Designing a nanobody against an ACT domain-containing protein

The target was an ACT domain-containing protein from an Acidobacteriota bacterium, or possibly one domain of it. The site spanned several beta strands and the neighbouring loops and helices.

Target sequence: MARVVLPKLAALCGHGVLMDVECRAKGVRSMPKVNQLTVHCENRPGALARIAEVLGHTKVNILGFLLTTSGAKGSVKLVVNNVGKAKKALDGAGLPYTEEVVLHLKLANTPGSLGRFARRLAAKDINITSGYQTIVKGSRNASIVLEVSHLNQAVRLARSTPSDRLGY

Starting nanobody (VHH): QVQLQESGGGLVQPGGSLRLSCAASGSISSIKVLGWYRQAPGKQREQVATISRGGSTYYADSVKGRFTISRDNAKNTVYLQMNSLKPEDTAVYYCNAYLNYNSPDWDMSWGQGTQVTVSS

Folding the sequences together gives this model.
């Protein structure tokens, strides 16, 4: 009985029958996605410091990051509190970057929560290529970012995840 | 890949000018950003100026108003016009290219460098 009501509402939002404002007000379009910025850099002392200082001078907070290196090359993946400001700051500093949409999860901060969700992704043949934690102010949930092979499917899986997630 | 060849360095008195050139060859369609970096003795290499394929430029604060980066797409060459040179500009200047940076196979290519010396 609840399934008939839920698919009906989701279909209306998915086909544009309801306005985006109405769908957001009803909570149908959950946002388990976030924009990630990737800055390519040399693998040398001061690379992360420069990126963080450029963002900090414009009062952009880094909510989470992942630094990876390979030989002389490095990459810093970032989730920030203001993507538009961050992009302007990086442009102004001559720091090349890319922008990606990635999975953003709020999972119960209990043993097994990540493992259960990651198993559900694996059951759908969705690969995880990177992951890191982010800060979420005032939340008792664990907040993480995952890069995945099939984002839209992973988003649907995240939205259908039941009471294991503590609320905002 | 991409090969970068710098030229135009030399000795110049304070207040003088030099124009550096960097010719790119090879897989030049992969180049997204071209730039100039410099390294003084005992210091880390620092970014001086960059120019994107679309013409957007960046300058370090220490060179703004004195240096101009430009690009000749027909010759696949980037230039650094350096005016009002100071002893502090003394360094080896390197040409740099960022390749395929929207892709997992992104890379950087460097020239061998050209010496610029500013002294009386």
């Amino acid at each position: 009985m609840a399934r008939v009501v839920l698919p009906k509402l989701a279909a209306l939002c998915g086909h544009g029958v309801l306005m985006d404002v109405e769908c957001r007000a009803k909570g149908v379009r959950s946002m388990p996605k976030v924009n990630q910025l990737t800055v390519h850099c040399e693998n040398r002392p001061g690379a992360l410091a420069r990126i963080a200082e450029v963002l900090g001078h414009t009062k952009v907070n880094i909510l989470g990051f992942l630094l990876t290196t390979s030989g002389a090359k490095g990459s810093v993946k970032l989730v920030v509190n203001n993507v538009g400001k961050a992009k302007k700051a990086l442009d102004g500093a001559g720091l090349p970057y890319t922008e990606e949409v990635v999975l953003h999860l709020k999972l119960a901060n209990t043993p097994g929560s990540l493992g259960r969700f990651a198993r559900r992704l694996a059951a759908k043949d969705i690969n995880i290529t990177s992951g890191y934690q982010t800060i979420v102010k005032g939340s008792r949930n664990a907040s993480i970012v995952l890069e995945v092979s099939h984002l839209n499917q992973a988003v649907r899986l995240a939205r259908s995840t039941p009471s294991d997630r503590l609320g905002y | 890949q991409v090969q970068l060849q710098e030229s135009g360095g030399g000795l110049v008195q304070p207040g003088g000018s030099l124009r550096l050139s960097c010719a790119a060859s090879g897989s030049i369609s992969s180049i997204k950003v071209l730039g100039w970096y410099r390294q003084a003795p005992g210091k880390q290499r620092e970014q001086v100026a960059t120019i994107s394929r679309g013409g957007s430029t960046y300058y370090a604060d220490s060179v703004k108003g004195r240096f101009t980066i430009s690009r000749d797409n027909a010759k696949n060459t980037v230039y650094l016009q350096m005016n009002s040179l100071k002893p502090e500009d003394t360094a080896v200047y390197y040409c740099n290219a960022y390749l395929n940076y929207n892709s997992p196979d992104w890379d950087m290519s460097w020239g061998q460098g050209t010496q610029v010396t500013v002294s009386s």

Every structure and outcome here was computed rather than measured, so the effects on binding are best read as informed guesses. Numbering is sequential along each chain and follows no antibody scheme.

At the start, the binder's CDR3 lay against target His40, Glu42, Lys73, Gly74, Pro96 and Thr98, while CDR2 covered target Gly92 to Gly94. In the binder's framework, Arg45 and Trp110 met target Glu42, and Gln47 hydrogen-bonded to target Arg50 and the Gly94 backbone. Each variant was made from, and compared with, the parent sequence, meaning the best design at that point.

1. Tyr58→Gln: predicted binding deteriorated versus the parent sequence. In CDR2, the tyrosine had rested against target Gly92, Ala93 and Gly94, where a helix runs into a loop. With glutamine, the binder could not be placed reliably, perhaps because this stretch, nearly bare of side chains, suits a broad ring.

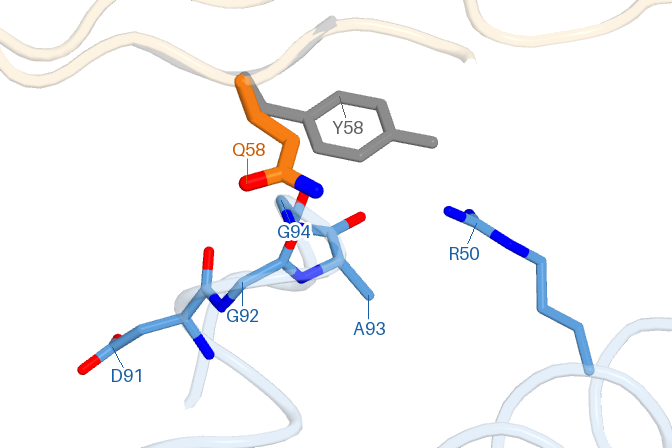
Tyr58→Gln on the parent's pose, with the old side chain gray, the new one orange, and target Arg50 and Asp91 to Gly94 blue. In every panel, a dashed line is a polar contact in that particular model; some don't hold up in repeat predictions, and the text doesn't count them.

2. Following Asn102→Leu, predicted binding to the target was reduced. This CDR3 asparagine had only grazed target Thr98, yet the variant had no dependable binding mode. So faint a contact did not explain the loss.

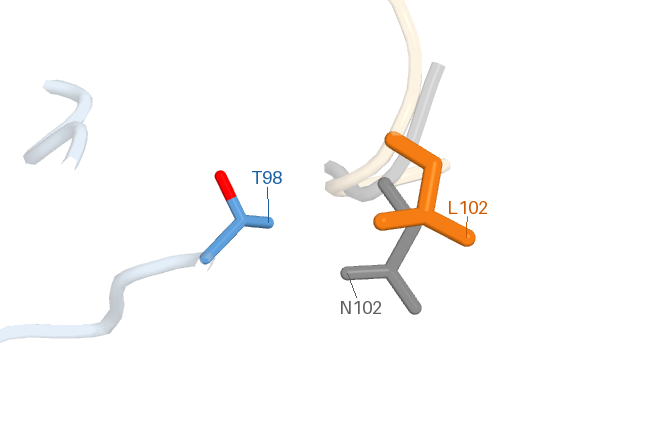
Asn102→Leu on the parent's pose, beside target Thr98.

3. The variant combining Tyr58→Phe, Tyr98→Glu and Met108→Phe was predicted to be a weaker binder than the parent sequence. It lost the Tyr58 hydroxyl and altered two CDR3 contacts, binder Tyr98 against target His40 and binder Met108 against target Glu42 and Lys73. No convincing complex emerged, and no single replacement could be blamed.

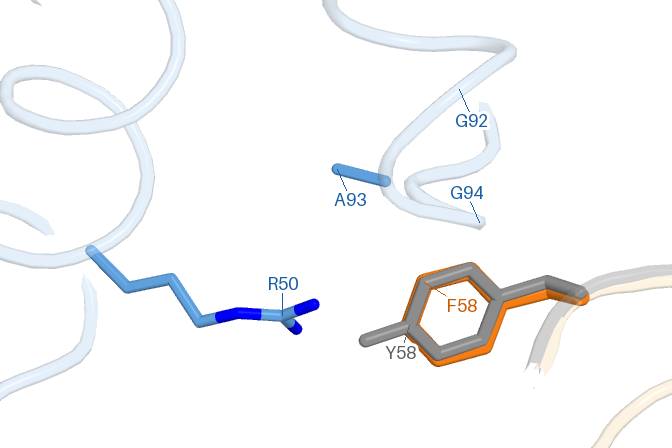
Tyr58→Phe on the parent's pose, near target Arg50 and Gly92 to Gly94.

4. With Asn100→Leu, the modelled association with the target improved greatly. The CDR3 asparagine had made no lasting contact, whereas leucine settled against target Thr98, plausibly burying nonpolar surface on that strand. Binder Tyr98 also gained a hydrogen bond to target His40, while binder Met108 lost its packing against target Glu42 and Lys73. This became the parent sequence.

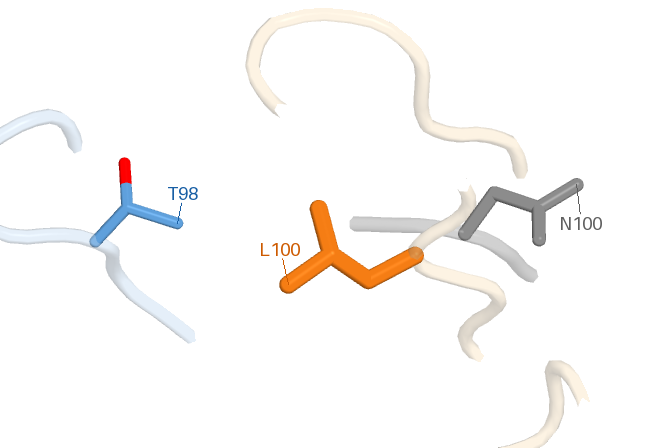
Asn100→Leu beside target Thr98.

5. The binder bearing Val33→Gln was predicted to stick about as well as the parent sequence. In CDR1, glutamine hydrogen-bonded to the backbone of target Gly94, where valine had made no consistent contact. However, binder Tyr58 lost the hydrogen bond it made to target Arg50 in this parent, possibly cancelling the gain. The replacement was not kept.

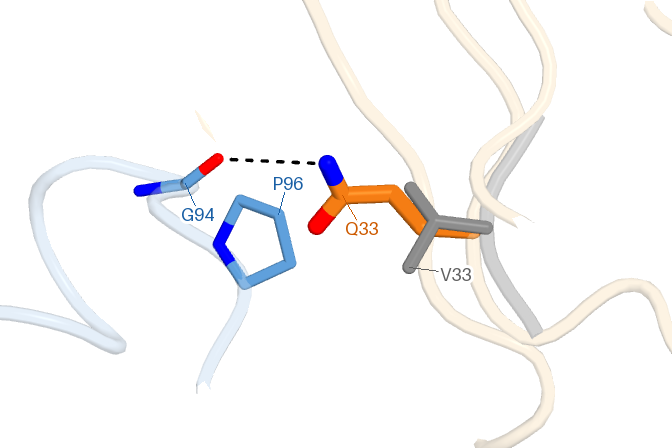
Val33→Gln with target Gly94 and Pro96.

6. Tyr58→Thr, Tyr98→Thr and Trp106→Asn: computed binding deteriorated sharply versus the parent sequence. In CDR3, Trp106 had lain across target His40, Lys73 and Gly74, while the tyrosines had covered target Gly92 to Gly94, His40 and Pro96. The variant found no reliable fit, probably because small polar side chains could not supply the surface of three aromatic ones.

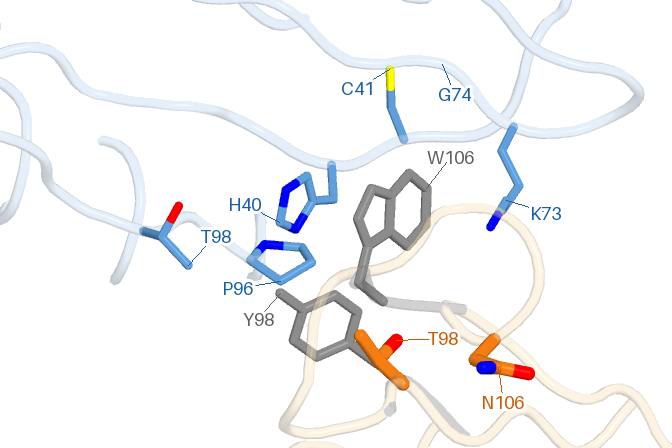
Trp106→Asn and Tyr98→Thr on the parent's pose, with target His40, Lys73, Gly74 and Pro96.

7. Following Tyr98→Phe, Asp107→Glu and Met108→Phe, all in CDR3, predicted binding was reduced. Binder Phe98 still leaned on target His40 and Pro96 but lacked the hydrogen bond to His40, and Glu107 lost aspartate's faint contact with target Lys73. Phe108 pressed against target His40, Cys41, Glu42 and Pro96, which methionine had only skimmed. Losses apparently outweighed gains, and the parent stayed unchanged.

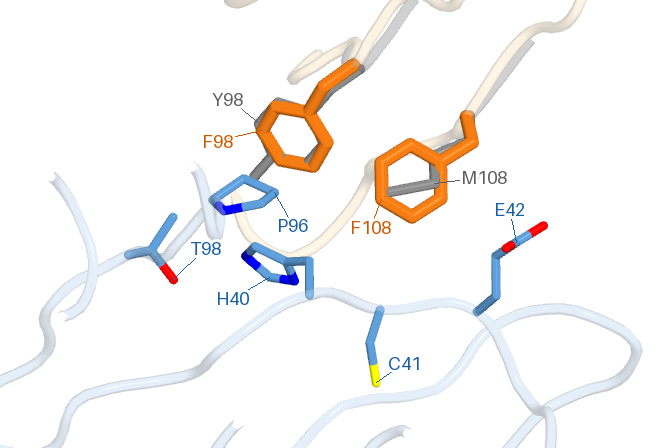
Met108→Phe and Tyr98→Phe with target His40 to Glu42, Pro96 and Thr98.

8. With Thr50→Lys, Tyr58→Trp and Leu100→Phe, the modelled association deteriorated severely. Binder Thr50 in CDR2 had just brushed target Gly94, Tyr58 had covered the same stretch, and Leu100 had sat on target Thr98. All three replacements added bulk, so crowding was a possible cause, but there was no trustworthy complex in which to check.

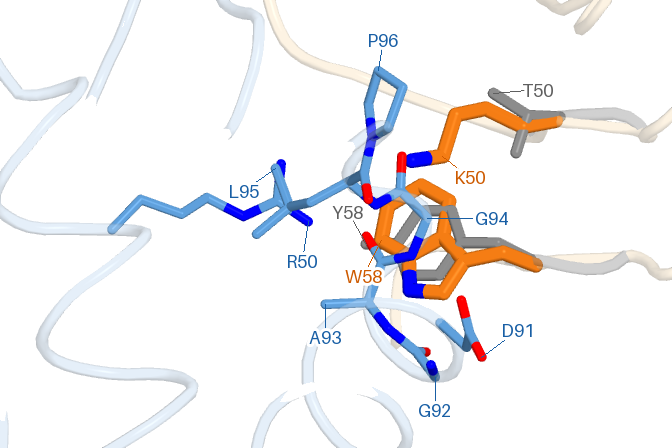
Tyr58→Trp and Thr50→Lys on the parent's pose, near target Arg50 and Asp91 to Pro96.

9. The binder bearing Tyr58→Val was predicted to stick far worse than the parent sequence, and its placement was uncertain. Valine is hydrophobic but short and branched. It presumably could neither span target Gly92 to Gly94 nor replace the hydrogen bond to target Arg50.

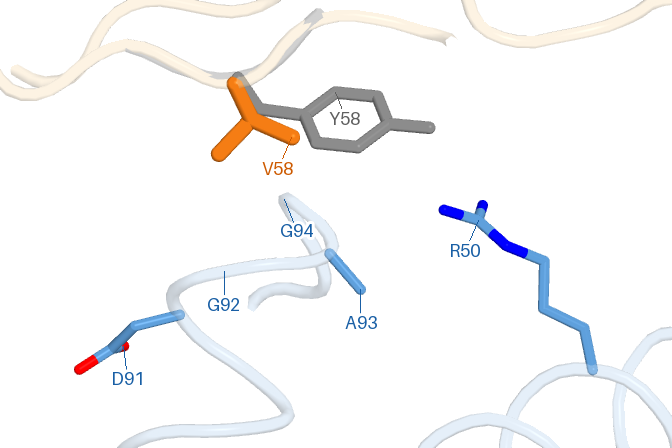
Tyr58→Val on the parent's pose, with target Arg50 and Asp91 to Gly94.

10. Tyr98→Ser: predicted binding deteriorated steeply versus the parent sequence, leaving no well-defined complex. The binder's tyrosine had both hydrogen-bonded to target His40 and lain against His40 and Pro96. Serine retained a hydroxyl, but probably on too short a side chain to do either job.

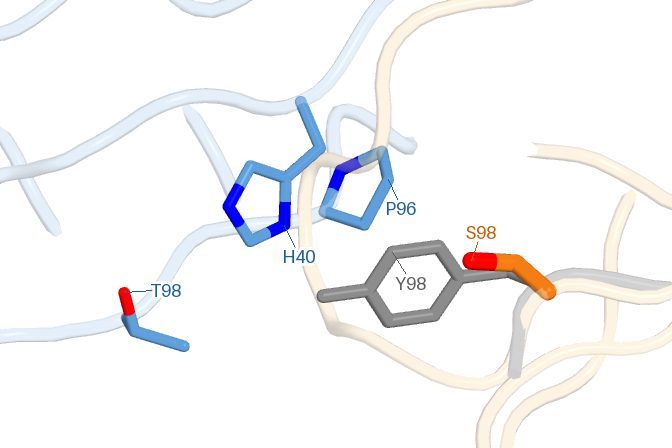
Tyr98→Ser on the parent's pose, with target His40, Pro96 and Thr98.

11. Following Tyr98→Phe, predicted binding was greatly reduced, and the binder's position became unreliable. Only the hydroxyl had been removed, which pointed to the hydrogen bond with target His40. Together with the serine result, this suggested that the position needed both the hydroxyl and a ring to hold it in place.

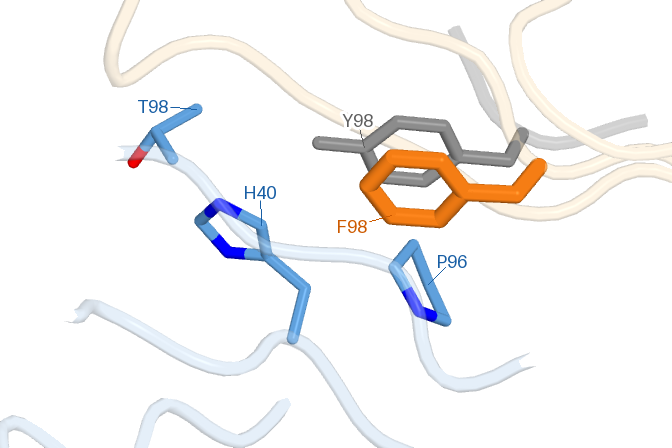
Tyr98→Phe with target His40, Pro96 and Thr98.

12. The Tyr58→Lys variant was a much weaker predicted binder than the parent sequence, with no settled binding mode. A flexible, charged chain replaced the ring over target Gly92 to Gly94. Repulsion from target Arg50 may have contributed, although uncharged replacements had also fared poorly here.

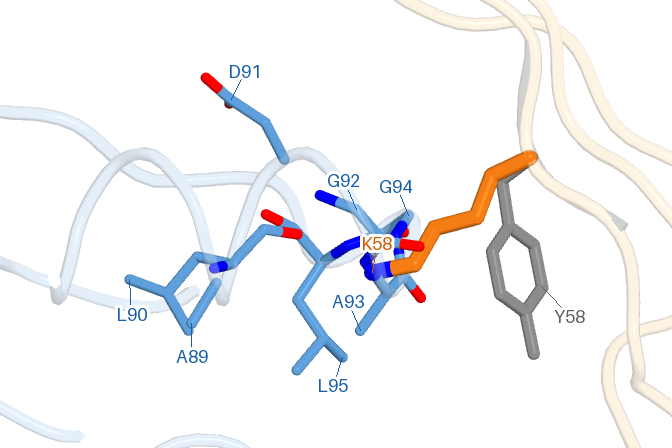
Tyr58→Lys on the parent's pose, alongside target Ala89 to Leu95.

13. With Trp106→Ser, the modelled association deteriorated drastically, and no credible complex remained. Tryptophan had covered target His40, Lys73 and Gly74 while its backbone hydrogen-bonded to Lys73. Serine has the same backbone groups, so loss of the large indole surface was the likelier cause.

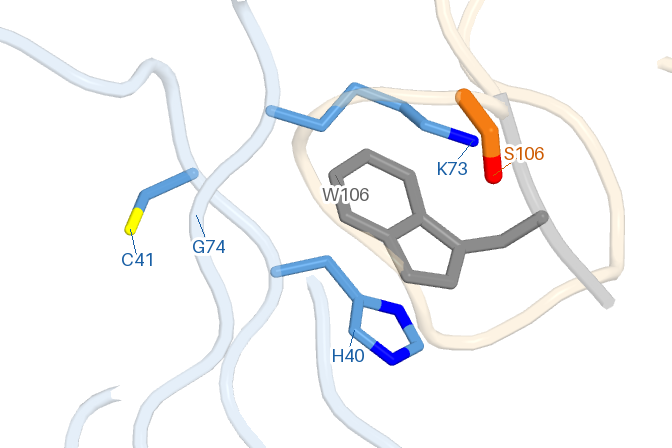
Trp106→Ser on the parent's pose, with target His40, Cys41, Lys73 and Gly74.

14. The binder bearing Met108→Phe was predicted to stick better than the parent sequence. Methionine's glancing contacts with target His40, Cys41, Glu42 and Pro96 became firm packing, suggesting that a rigid ring filled this space better, although binder Tyr58 lost its hydrogen bond to target Arg50. The accompanying replacements in variant 7 had probably masked this benefit. Phe108 joined Leu100 in the parent sequence.

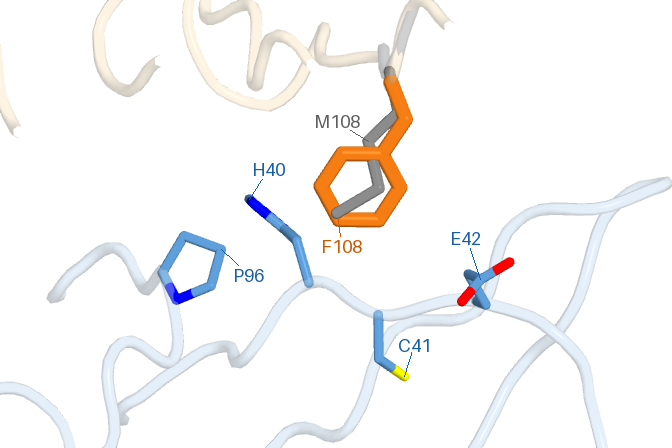
Met108→Phe with target His40, Cys41, Glu42 and Pro96.

15. Val33→Gln, Leu34→Met and Ser103→Pro: predicted binding improved over the parent sequence. Gln33 again hydrogen-bonded to the target Gly94 backbone, and binder Gln47 gained a hydrogen bond to the target Ala93 backbone. Position 34 in CDR1 made no regular contact before or after, and Pro103 in CDR3 gave up serine's light touch on target Thr98. Proline may have stiffened the loop, but no replacement could be credited individually, and Gln33 alone had been neutral in an earlier parent. All three were carried forward.

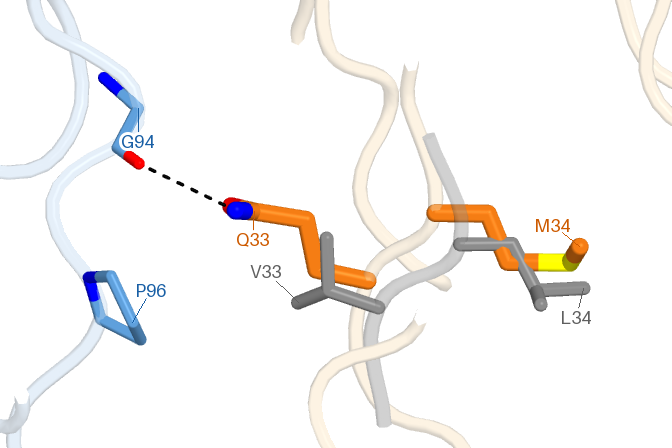
Val33→Gln and Leu34→Met with target Gly94 and Pro96.

16. Following Thr57→Val, Tyr58→Ser and Tyr98→Lys, predicted binding was heavily reduced, with no dependable placement. Binder Thr57 in CDR2 had made only marginal contact with target Gly92. Losing the tyrosines over target Gly92 to Gly94, His40 and Pro96 seemed the likelier cause, given the earlier single replacements.

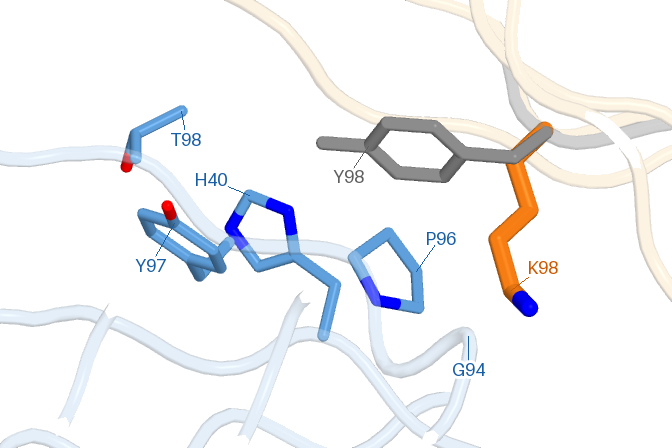
Tyr98→Lys on the parent's pose, with target His40, Gly94 and Pro96 to Thr98.

The best design was variant 15, carrying Val33→Gln, Leu34→Met, Asn100→Leu, Ser103→Pro and Met108→Phe. Its interface was modelled with confidence, and its predicted binding was far better than that of the starting nanobody.

Final sequence: QVQLQESGGGLVQPGGSLRLSCAASGSISSIKQMGWYRQAPGKQREQVATISRGGSTYYADSVKGRFTISRDNAKNTVYLQMNSLKPEDTAVYYCNAYLLYNPPDWDFSWGQGTQVTVSS

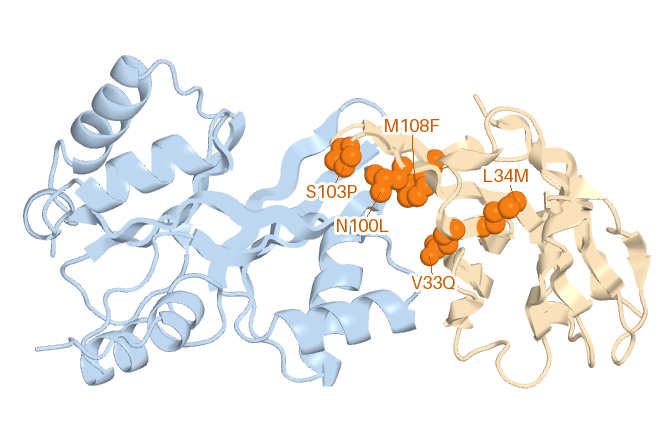
The final complex, with the target pale blue, the binder pale orange and the side chains that differ from the start as orange spheres.

For this target, the predictions favored an aromatic cluster around its His40: binder Tyr98 with its hydroxyl intact, Trp106 reaching to target Lys73, and Phe108 against target His40 to Glu42 and Pro96. They also favored a nonpolar leucine at binder position 100 against target Thr98, and tyrosine at 58 across target Gly92 to Gly94. Around these, binder Gln33 and Gln47 hydrogen-bonded to the target backbone, while Arg45 formed a salt bridge with target Glu42 and binder Trp110 rested against it, though the framework positions were never varied. The predictions argued against small or charged side chains at binder positions 58 and 98, against shrinking Trp106, and against assuming that a lightly contacting residue such as Asn102 was free to change.